A minibinder against a bacterial DUF4168 protein

An arginine near the end of the target's last helix offered a binder two kinds of contact: a positive tip for salt bridges and a long aliphatic stem to pack against. The target was a bacterial DUF4168 domain-containing protein, and its partner was a 69-residue minibinder. All structures here were predicted, and every statement about binding came from computed assessments of their interfaces, not from measurement.

Target sequence: MKRKIAGVFVGALLFLPIASAQSYAESLNSTTTTQMISLPKSDGLASPLELQQFAQAIKQLRKVEMETQKKMAEALKEEGLTPPRFQEIGQRQDNPDSPLTADISAKEQQQFDKALAKINQIQQDASPKQNRAVTFQGLTLERFNQIGRAIEQNPTLKRQLRDNL

Starting binder: MTKEELEKFLKENKEKLDKIKEKLPPMIRALYILAALAETEEEIEEVAKRAGSLLSRYFGGKYFEFFFS

In silico complex, binder last:
């Protein structure tokens, strides 16, 4: 009997992040007509205040990510899986040809499912913290992204941001 | 994740990322900025390491290998 059931489970997990991105993109498509009527702010301009707000947001986002990764590692340890074994199991469930150092027991499958559920909850709990890291500085999420794009395209803004980090 | 693997990811997912470019999740926007600012080998390595973890969580699949990189 082929292990198509494990592939279906990992496939559903993959679709959650991709479906969220596609749903987000589809929402943008639905609002494109409305947004075309409402002219966006210029991406090419970032005031010294806005650049400082952006720099502080980046610093706080890095801090939130470090705390999030620590919580995820702790959740993995609580369930009794090492990081390499967790990664191996996850990769095999997505790709049946991915090698295993050992067969996956029913106990390990349960440990993996519980660890992944805890990790997904930790990531969901981190999302509002990430949003607040931006908005507490005085930037909307939209303005944060606009400033980010302007910085990517402008060597002077890159240098100014680097100086404020 | 290595620099080469990060470049491959960005190329392979360019169309999906372009569709959400204006409203990227804050952590993904931060990753793009830190990648654009990286100048030293140590900075590039740190960005690539963080990219592996973040991309694994957002995209899964073949990126599980980097989940705890």
């Amino acid at each position: 009997m082929k292990r198509k059931i494990a592939g279906v489970f990992v496939g559903a997990l993959l679709f959650l992040p991709i479906a969220s991105a596609q749903s987000y993109a589809e929402s943008l498509n639905s609002t494109t007509t409305t947004q075309m009527i409402s002219l966006p702010k210029s991406d090419g301009l970032a005031s010294p205040l806005e650049l400082q707000q952006f720099a502080q947001a980046i610093k706080q986002l890095r801090k939130v990510e470090m705390e999030t990764q620590k919580k995820m590692a702790e959740a993995l340890k609580e369930e009794g899986l090492t990081p390499p074994r967790f990664q191996e199991i996850g990769q095999r469930q997505d790709n049946p040809d991915s090698p295993l150092t050992a067969d996956i027991s029913a106990k390990e499958q349960q440990q993996f499912d519980k660890a992944l559920a805890k990790i997904n909850q930790i990531q969901q709990d981190a999302s509002p913290k990430q949003n607040r890291a931006v908005t507490f500085q005085g930037l909307t999420l939209e303005r944060f992204n606009q400033i980010g794009r302007a910085i990517e395209q402008n060597p002077t803004l890159k240098r100014q941001l680097r100086d404020n980090l | 994740m290595t620099k080469e693997e990060l470049e491959k990811f960005l190329k392979e997912n360019k169309e999906k990322l372009d569709k959400i470019k204006e409203k990227l999740p804050p952590m993904i926007r931060a990753l793009y900025i830190l990648a654009a600012l990286a100048e030293t080998e140590e900075e590039i390595e740190e960005v690539a390491k963080r990219a592996g973890s973040l991309l694994s969580r957002y995209f899964g699949g073949k990126y599980f290998e980097f989940f705890f990189s």

In the starting model, that arginine, Arg162, paired with binder Glu39 and Glu43. The binder's second helix lay against target Phe54, Ile58 and Leu61, while phenylalanines near its C-terminus gathered around target Phe86. Each variant carried one binder mutation and was compared with the running best, initially the starting design. The modelled pose shifted in every variant, so contacts could also change far from the mutation.

(1) Lys21Glu, in the first helix, left predicted binding about the same and was not kept. Both side chains packed against target Arg149. An acid might seem the better neighbor for arginine, but no salt bridge appeared.

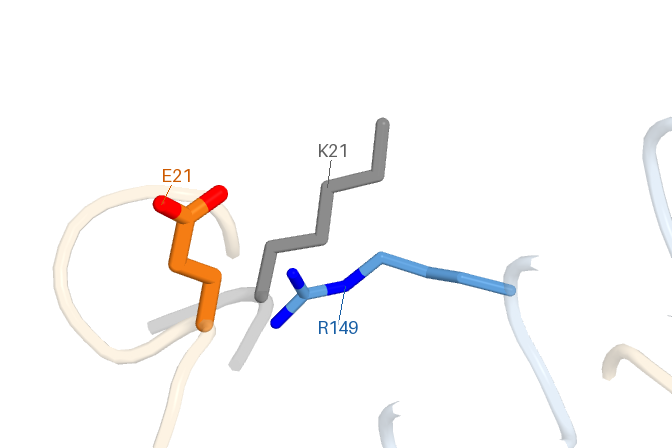
Lys21Glu beside target Arg149, with the old side chain in gray, the new one in orange and target residues in blue. Here and below, any dashes link polar atoms that lie close in one sampled model; only those that persist from model to model count as bonds in the text.

(2) With Leu34Phe, in the second helix, predicted affinity was essentially unchanged, and leucine stayed. The ring met target Ile58 and Arg62 as leucine had, suggesting room for a larger hydrophobic group. Elsewhere, a new salt bridge from binder Lys14 to target Glu152 may have offset the loss of the one from binder Glu43 to target Arg162.

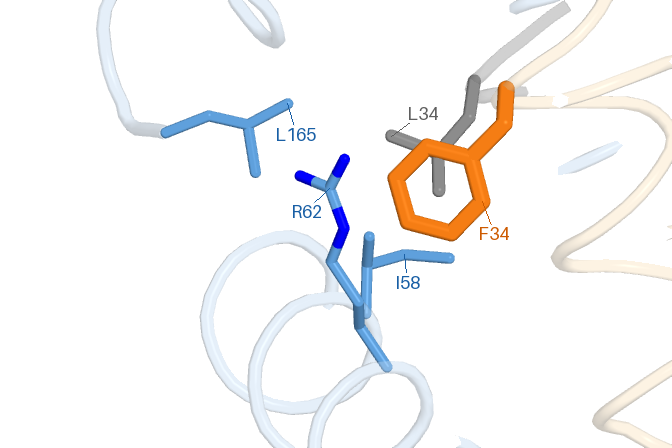
Leu34Phe with target Ile58, Arg62 and Leu165.

(3) Glu43Tyr, in the third helix, was a far poorer predicted binder. Glutamate had formed a salt bridge with target Arg162, whereas the neutral tyrosine only grazed target Arg62. Losing the charge pair was a plausible cause, although the previous variant had tolerated losing that bridge.

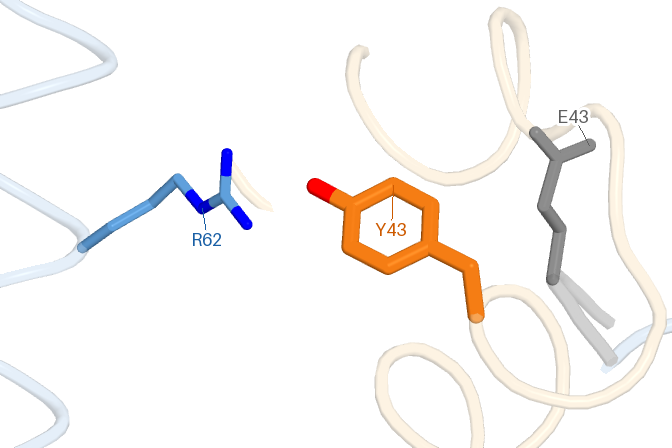
Glu43Tyr near target Arg62, with the old binder laid onto the new pose.

(4) The binder mutation Glu65Asp, in the fourth helix, made no real difference to predicted binding and was set aside. A backbone hydrogen bond to target Gln87 gave way to packing against target Gln91, apparently an even trade.

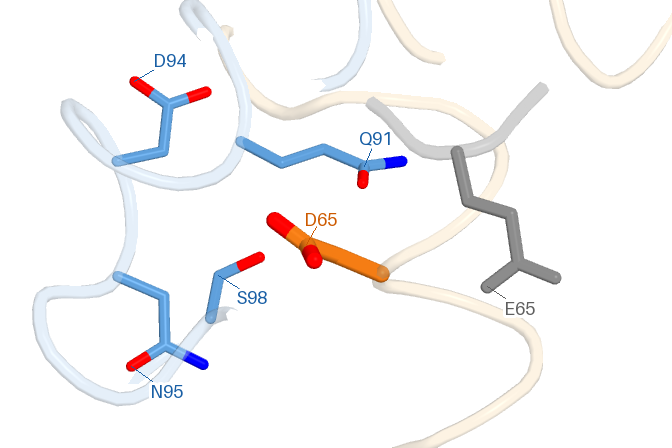
Glu65Asp with target Gln91, Asp94, Asn95 and Ser98, the old binder overlaid on the new pose.

(5) Arg50Met, in the third helix, was predicted to bind better and became the running best. Arginine had hydrogen-bonded to target Gln69, while methionine only brushed Gln69 and Glu65 of the target. Binder Leu24, Pro26 and Ile33 gained packing on target Ser127, Phe144 and Ile58, respectively, although some other packing was lost. The benefit may therefore have come from how the whole binder settled.

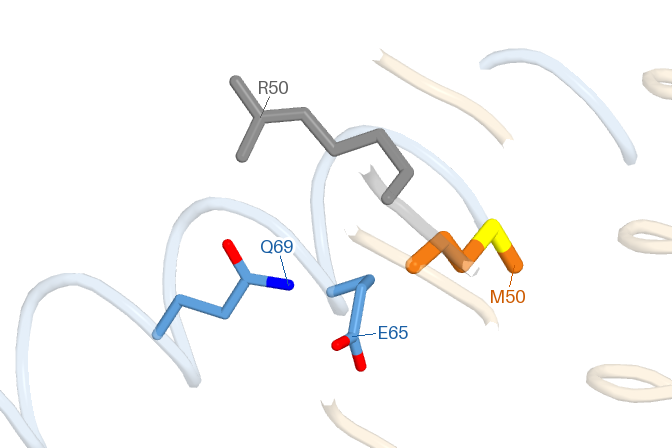
Arg50Met with target Glu65 and Gln69.

(6) Predicted binding was much weaker with Tyr58Lys, also in the third helix. Tyrosine had rested on target Gln123, but lysine found no steady partner, and binder Pro26 left target Gln130 and Phe144. A flexible, charged chain was probably a poor substitute for a flat ring.

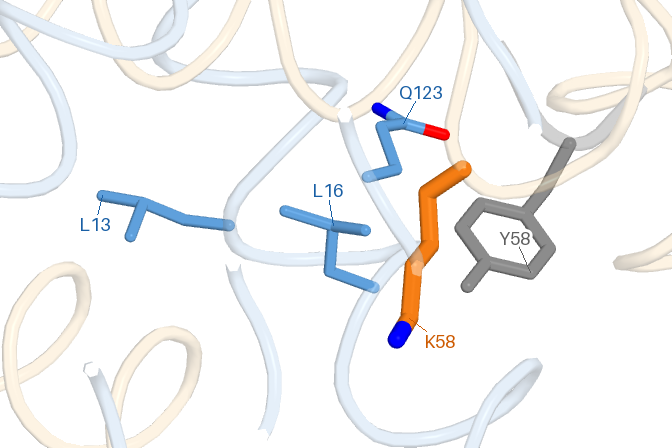
Tyr58Lys with target Leu13, Leu16 and Gln123.

(7) Tyr63Lys, in the fourth helix, was far less likely to bind, by the model. Tyrosine had made no steady target contact, and lysine scarcely reached target Asp94. These contacts did not explain the drop, though the ring may have supported the binder's own fold.

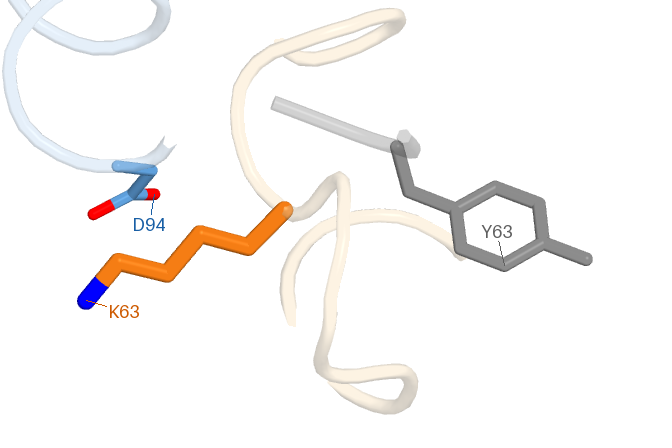
Tyr63Lys near target Asp94, with the old binder laid onto the new pose.

(8) Leu34Ile lowered predicted affinity sharply. Isoleucine still touched target Ile58 and Arg62, but distant binder Phe64 lost target Gly90 and Gln91. Since phenylalanine had been tolerated here in the starting design, the likely difficulty was isoleucine's branch next to the backbone, which suits a helix less well.

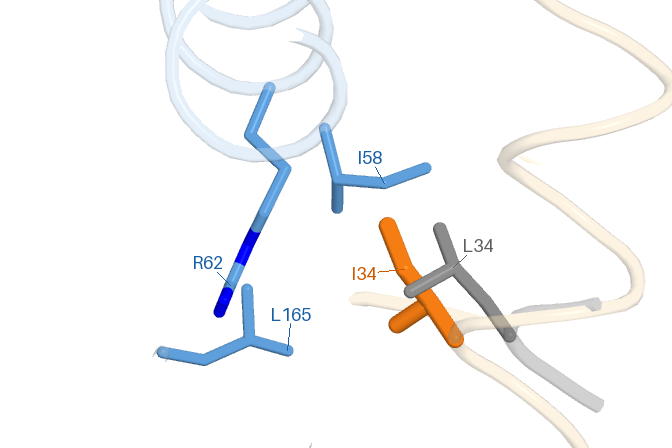
Leu34Ile with target Ile58, Arg62 and Leu165.

(9) Met27Phe, in the second helix, was predicted to bind much worse. The ring kept methionine's target partners, Leu61, Glu65 and Gln130, yet binder Ile33 lost target Ile58 and binder Arg57 lost target Met72. A rigid ring perhaps could not adapt to this spot as the slender methionine had.

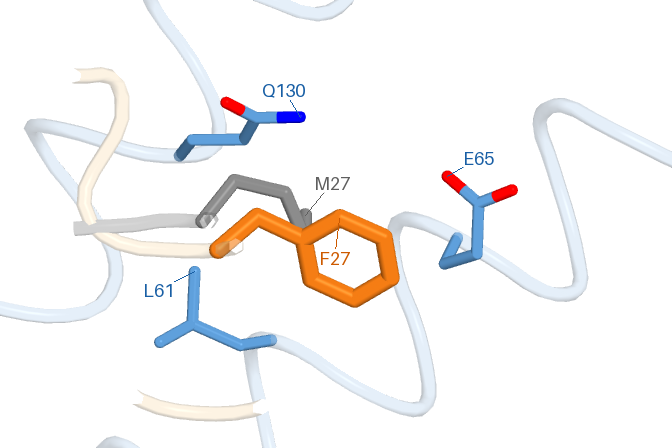
Met27Phe with target Leu61, Glu65 and Gln130.

(10) Lys21Val gave a far poorer predicted binder. In the running best, lysine only skimmed target Asn145, and valine did the same, so the local contacts offered no explanation. Glutamate had been acceptable earlier, which pointed tentatively to valine's weaker preference for helices.

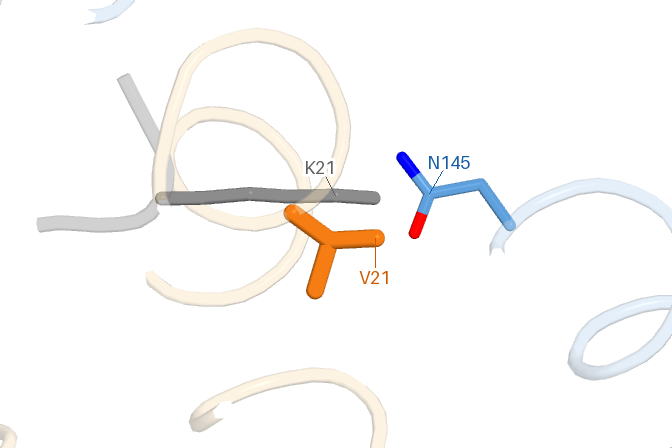
Lys21Val beside target Asn145.

(11) For Phe68His, in the C-terminal tail, predicted affinity was much lower. Phenylalanine had occupied a hydrophobic patch formed by target Met72, Ala73, Leu76, Pro83, Phe86 and Ile119. Histidine merely grazed target Gln87, and neighboring binder Phe67 came off target Phe86. The smaller, polar ring seemed ill suited to so oily a surface.

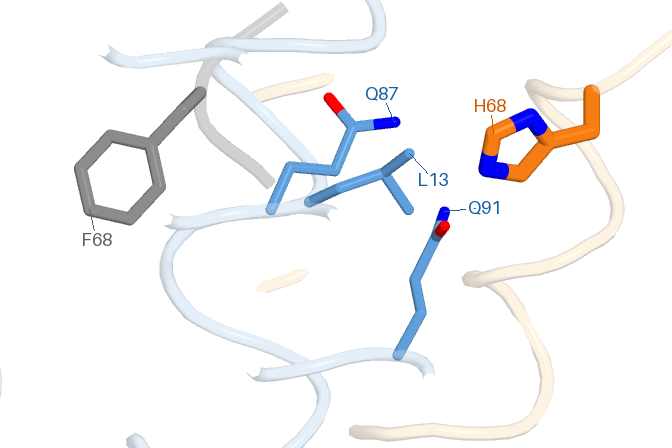
Phe68His with target Leu13, Gln87 and Gln91, the old binder overlaid on the new pose.

(12) Tyr58Ile weakened predicted binding greatly. Like lysine, isoleucine lost the contact with target Gln123, and adjacent binder Arg57 no longer packed on target Met72. Hydrophobicity alone evidently did not replace the ring.

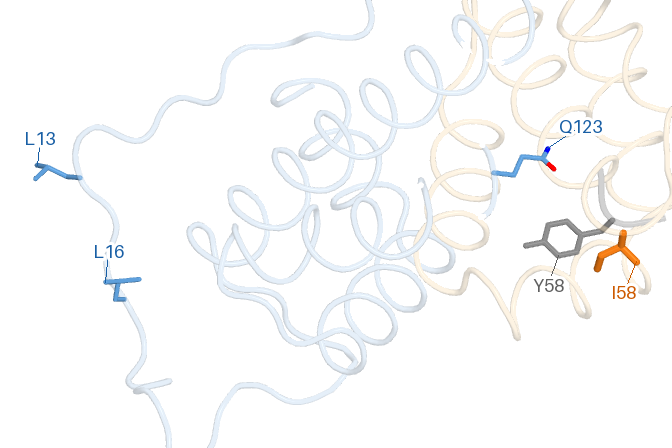
Tyr58Ile with target Leu13, Leu16 and Gln123.

(13) Glu46Asp, in the third helix, was predicted to bind worse. Glutamate had formed a salt bridge with target Arg62, which aspartate hardly touched. The charge was the same, so a side chain one methylene shorter probably lacked the reach.

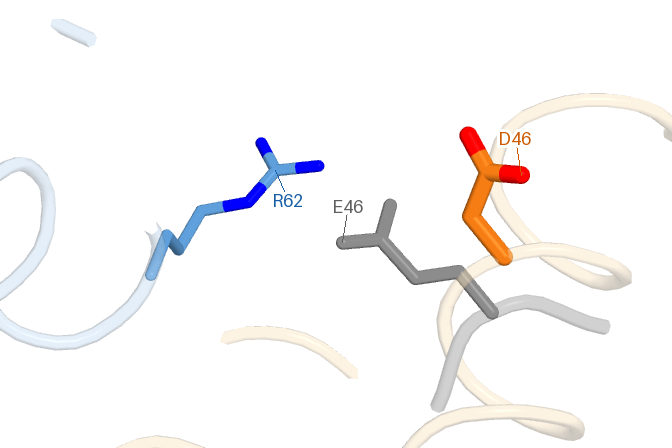
Glu46Asp beside target Arg62.

(14) By the model, Ala48Pro was much less likely to bind. Neither residue had a steady target contact. Proline lacks the backbone amide hydrogen that a helix needs, and it may have distorted the third helix, which carried the binder's Glu43, Glu46 and Arg57.

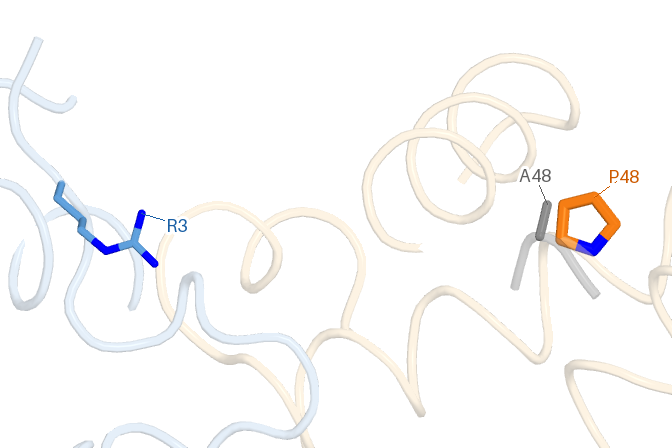
Ala48Pro with target Arg3.

(15) Phe64His, in the fourth helix, made predicted binding far weaker. Phenylalanine had packed against target Phe86, Gly90, Gln91 and Phe112, and histidine held none of them steadily. As at binder position 68, a nonpolar ring appeared to be needed.

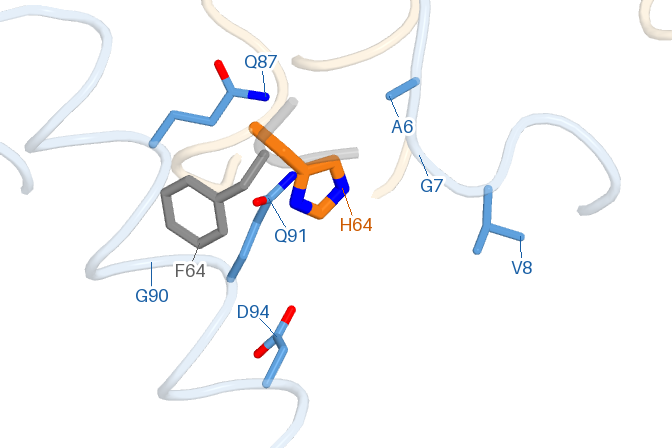
Phe64His with target Gln87, Gly90, Gln91 and Asp94, and the stretch from Ala6 to Val8.

(16) Met50His was a poorer predicted binder. Histidine restored a hydrogen bond to target Gln69, but binder Leu24 and Pro26 lost the packing on target Ser127 and Phe144 that had arrived with methionine. Both residues that made this bond, arginine and histidine, trailed methionine, suggesting that it was worth less than the overall fit.

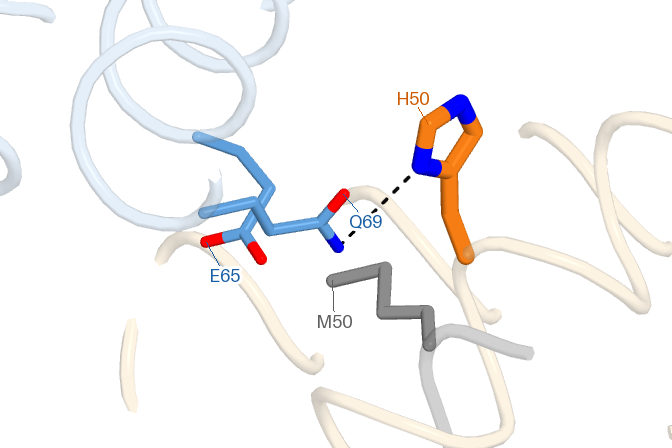
Met50His with target Glu65 and Gln69.

(17) Predicted affinity fell steeply with Glu22Lys, in the first helix. Neither side chain engaged the target steadily, leaving the cause unclear. At the far end of the interface, binder Phe64 lost target Gly90 and binder Phe67 lost target Phe86.

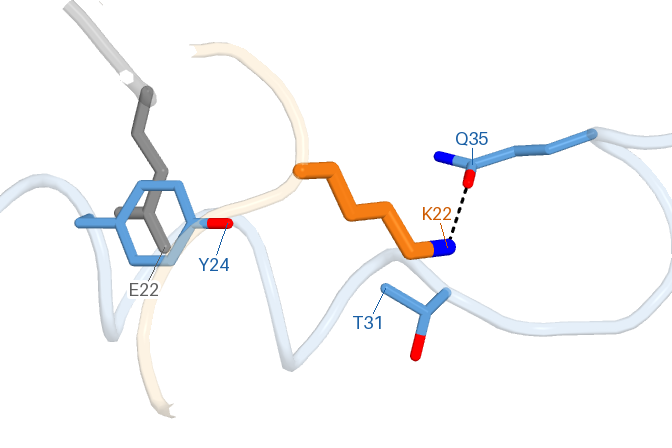
Glu22Lys with target Tyr24, Thr31 and Gln35, the old binder overlaid on the new pose.

(18) Tyr58His was a better predicted binder and took over as the running best. Histidine touched target Gln123 only lightly, less than tyrosine had, while binder Met50 now packed on target Glu65. Set beside the lysine and isoleucine variants, this suggested that a flat ring mattered more than the Gln123 contact. The contacts did not settle why the smaller ring was preferred.

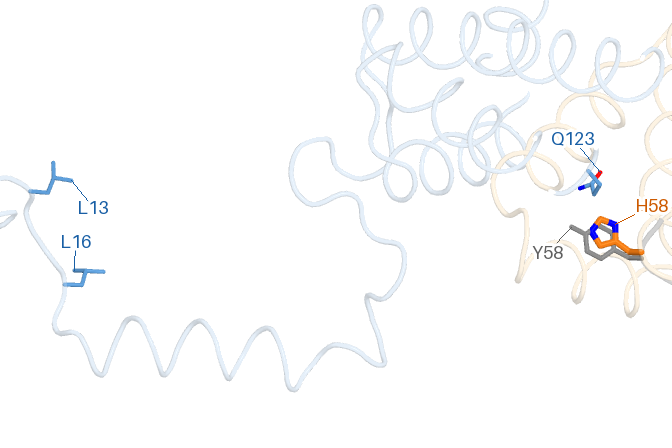
Tyr58His with target Leu13, Leu16 and Gln123.

(19) Met27Lys was predicted to bind far worse. Lysine formed a salt bridge with target Glu65 and kept target Gln130, but gave up the packing on target Leu61. Binder Arg57 also lost its own bridge to that glutamate, so the new charge pair seemingly replaced an existing one at the cost of hydrophobic contact.

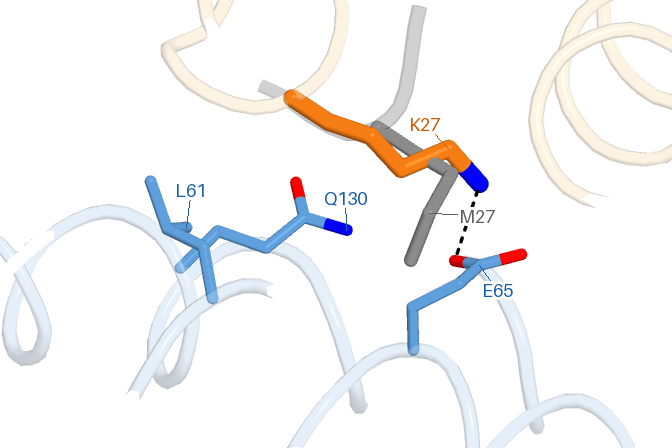
Met27Lys with target Leu61, Glu65 and Gln130.

The best design overall carried Arg50Met and Tyr58His. It was a far better predicted binder than the starting design, and its interface was modelled with confidence.

Final binder: MTKEELEKFLKENKEKLDKIKEKLPPMIRALYILAALAETEEEIEEVAKMAGSLLSRHFGGKYFEFFFS

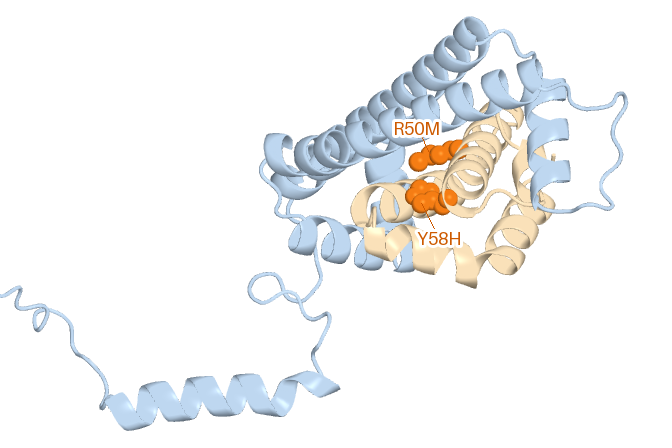
The final complex, with the target in pale blue, the binder in pale orange and the side chains that differ from the start as orange spheres.

The predictions favored a binder that covered two hydrophobic regions of this target. Around target Phe86, binder Phe64, Phe67 and Phe68 supplied nonpolar rings, and histidine was a poor replacement at both 64 and 68. Along target Phe54, Ile58 and Leu61, the packing came from binder Pro26, Met27, Ala30, Ile33 and Leu34. Position 27 did best with flexible, uncharged methionine, and position 34 accepted leucine or phenylalanine but not isoleucine.

Charge pairs completed the modelled interface. Binder Glu39 and Glu43 met target Arg162, binder Glu46 reached target Arg62, and binder Arg29 and Arg57 paired with target Glu152 and Glu65, respectively. The model preferred glutamate at binder positions 43 and 46, methionine at 50 and an aromatic ring at 58, histidine above all. It disfavored polar groups that displaced packing, and proline or the β-branched valine and isoleucine at the helical positions where they were tried. Even binder residues with no steady target contact, such as Glu22, Ala48 and Tyr63, were not free to change.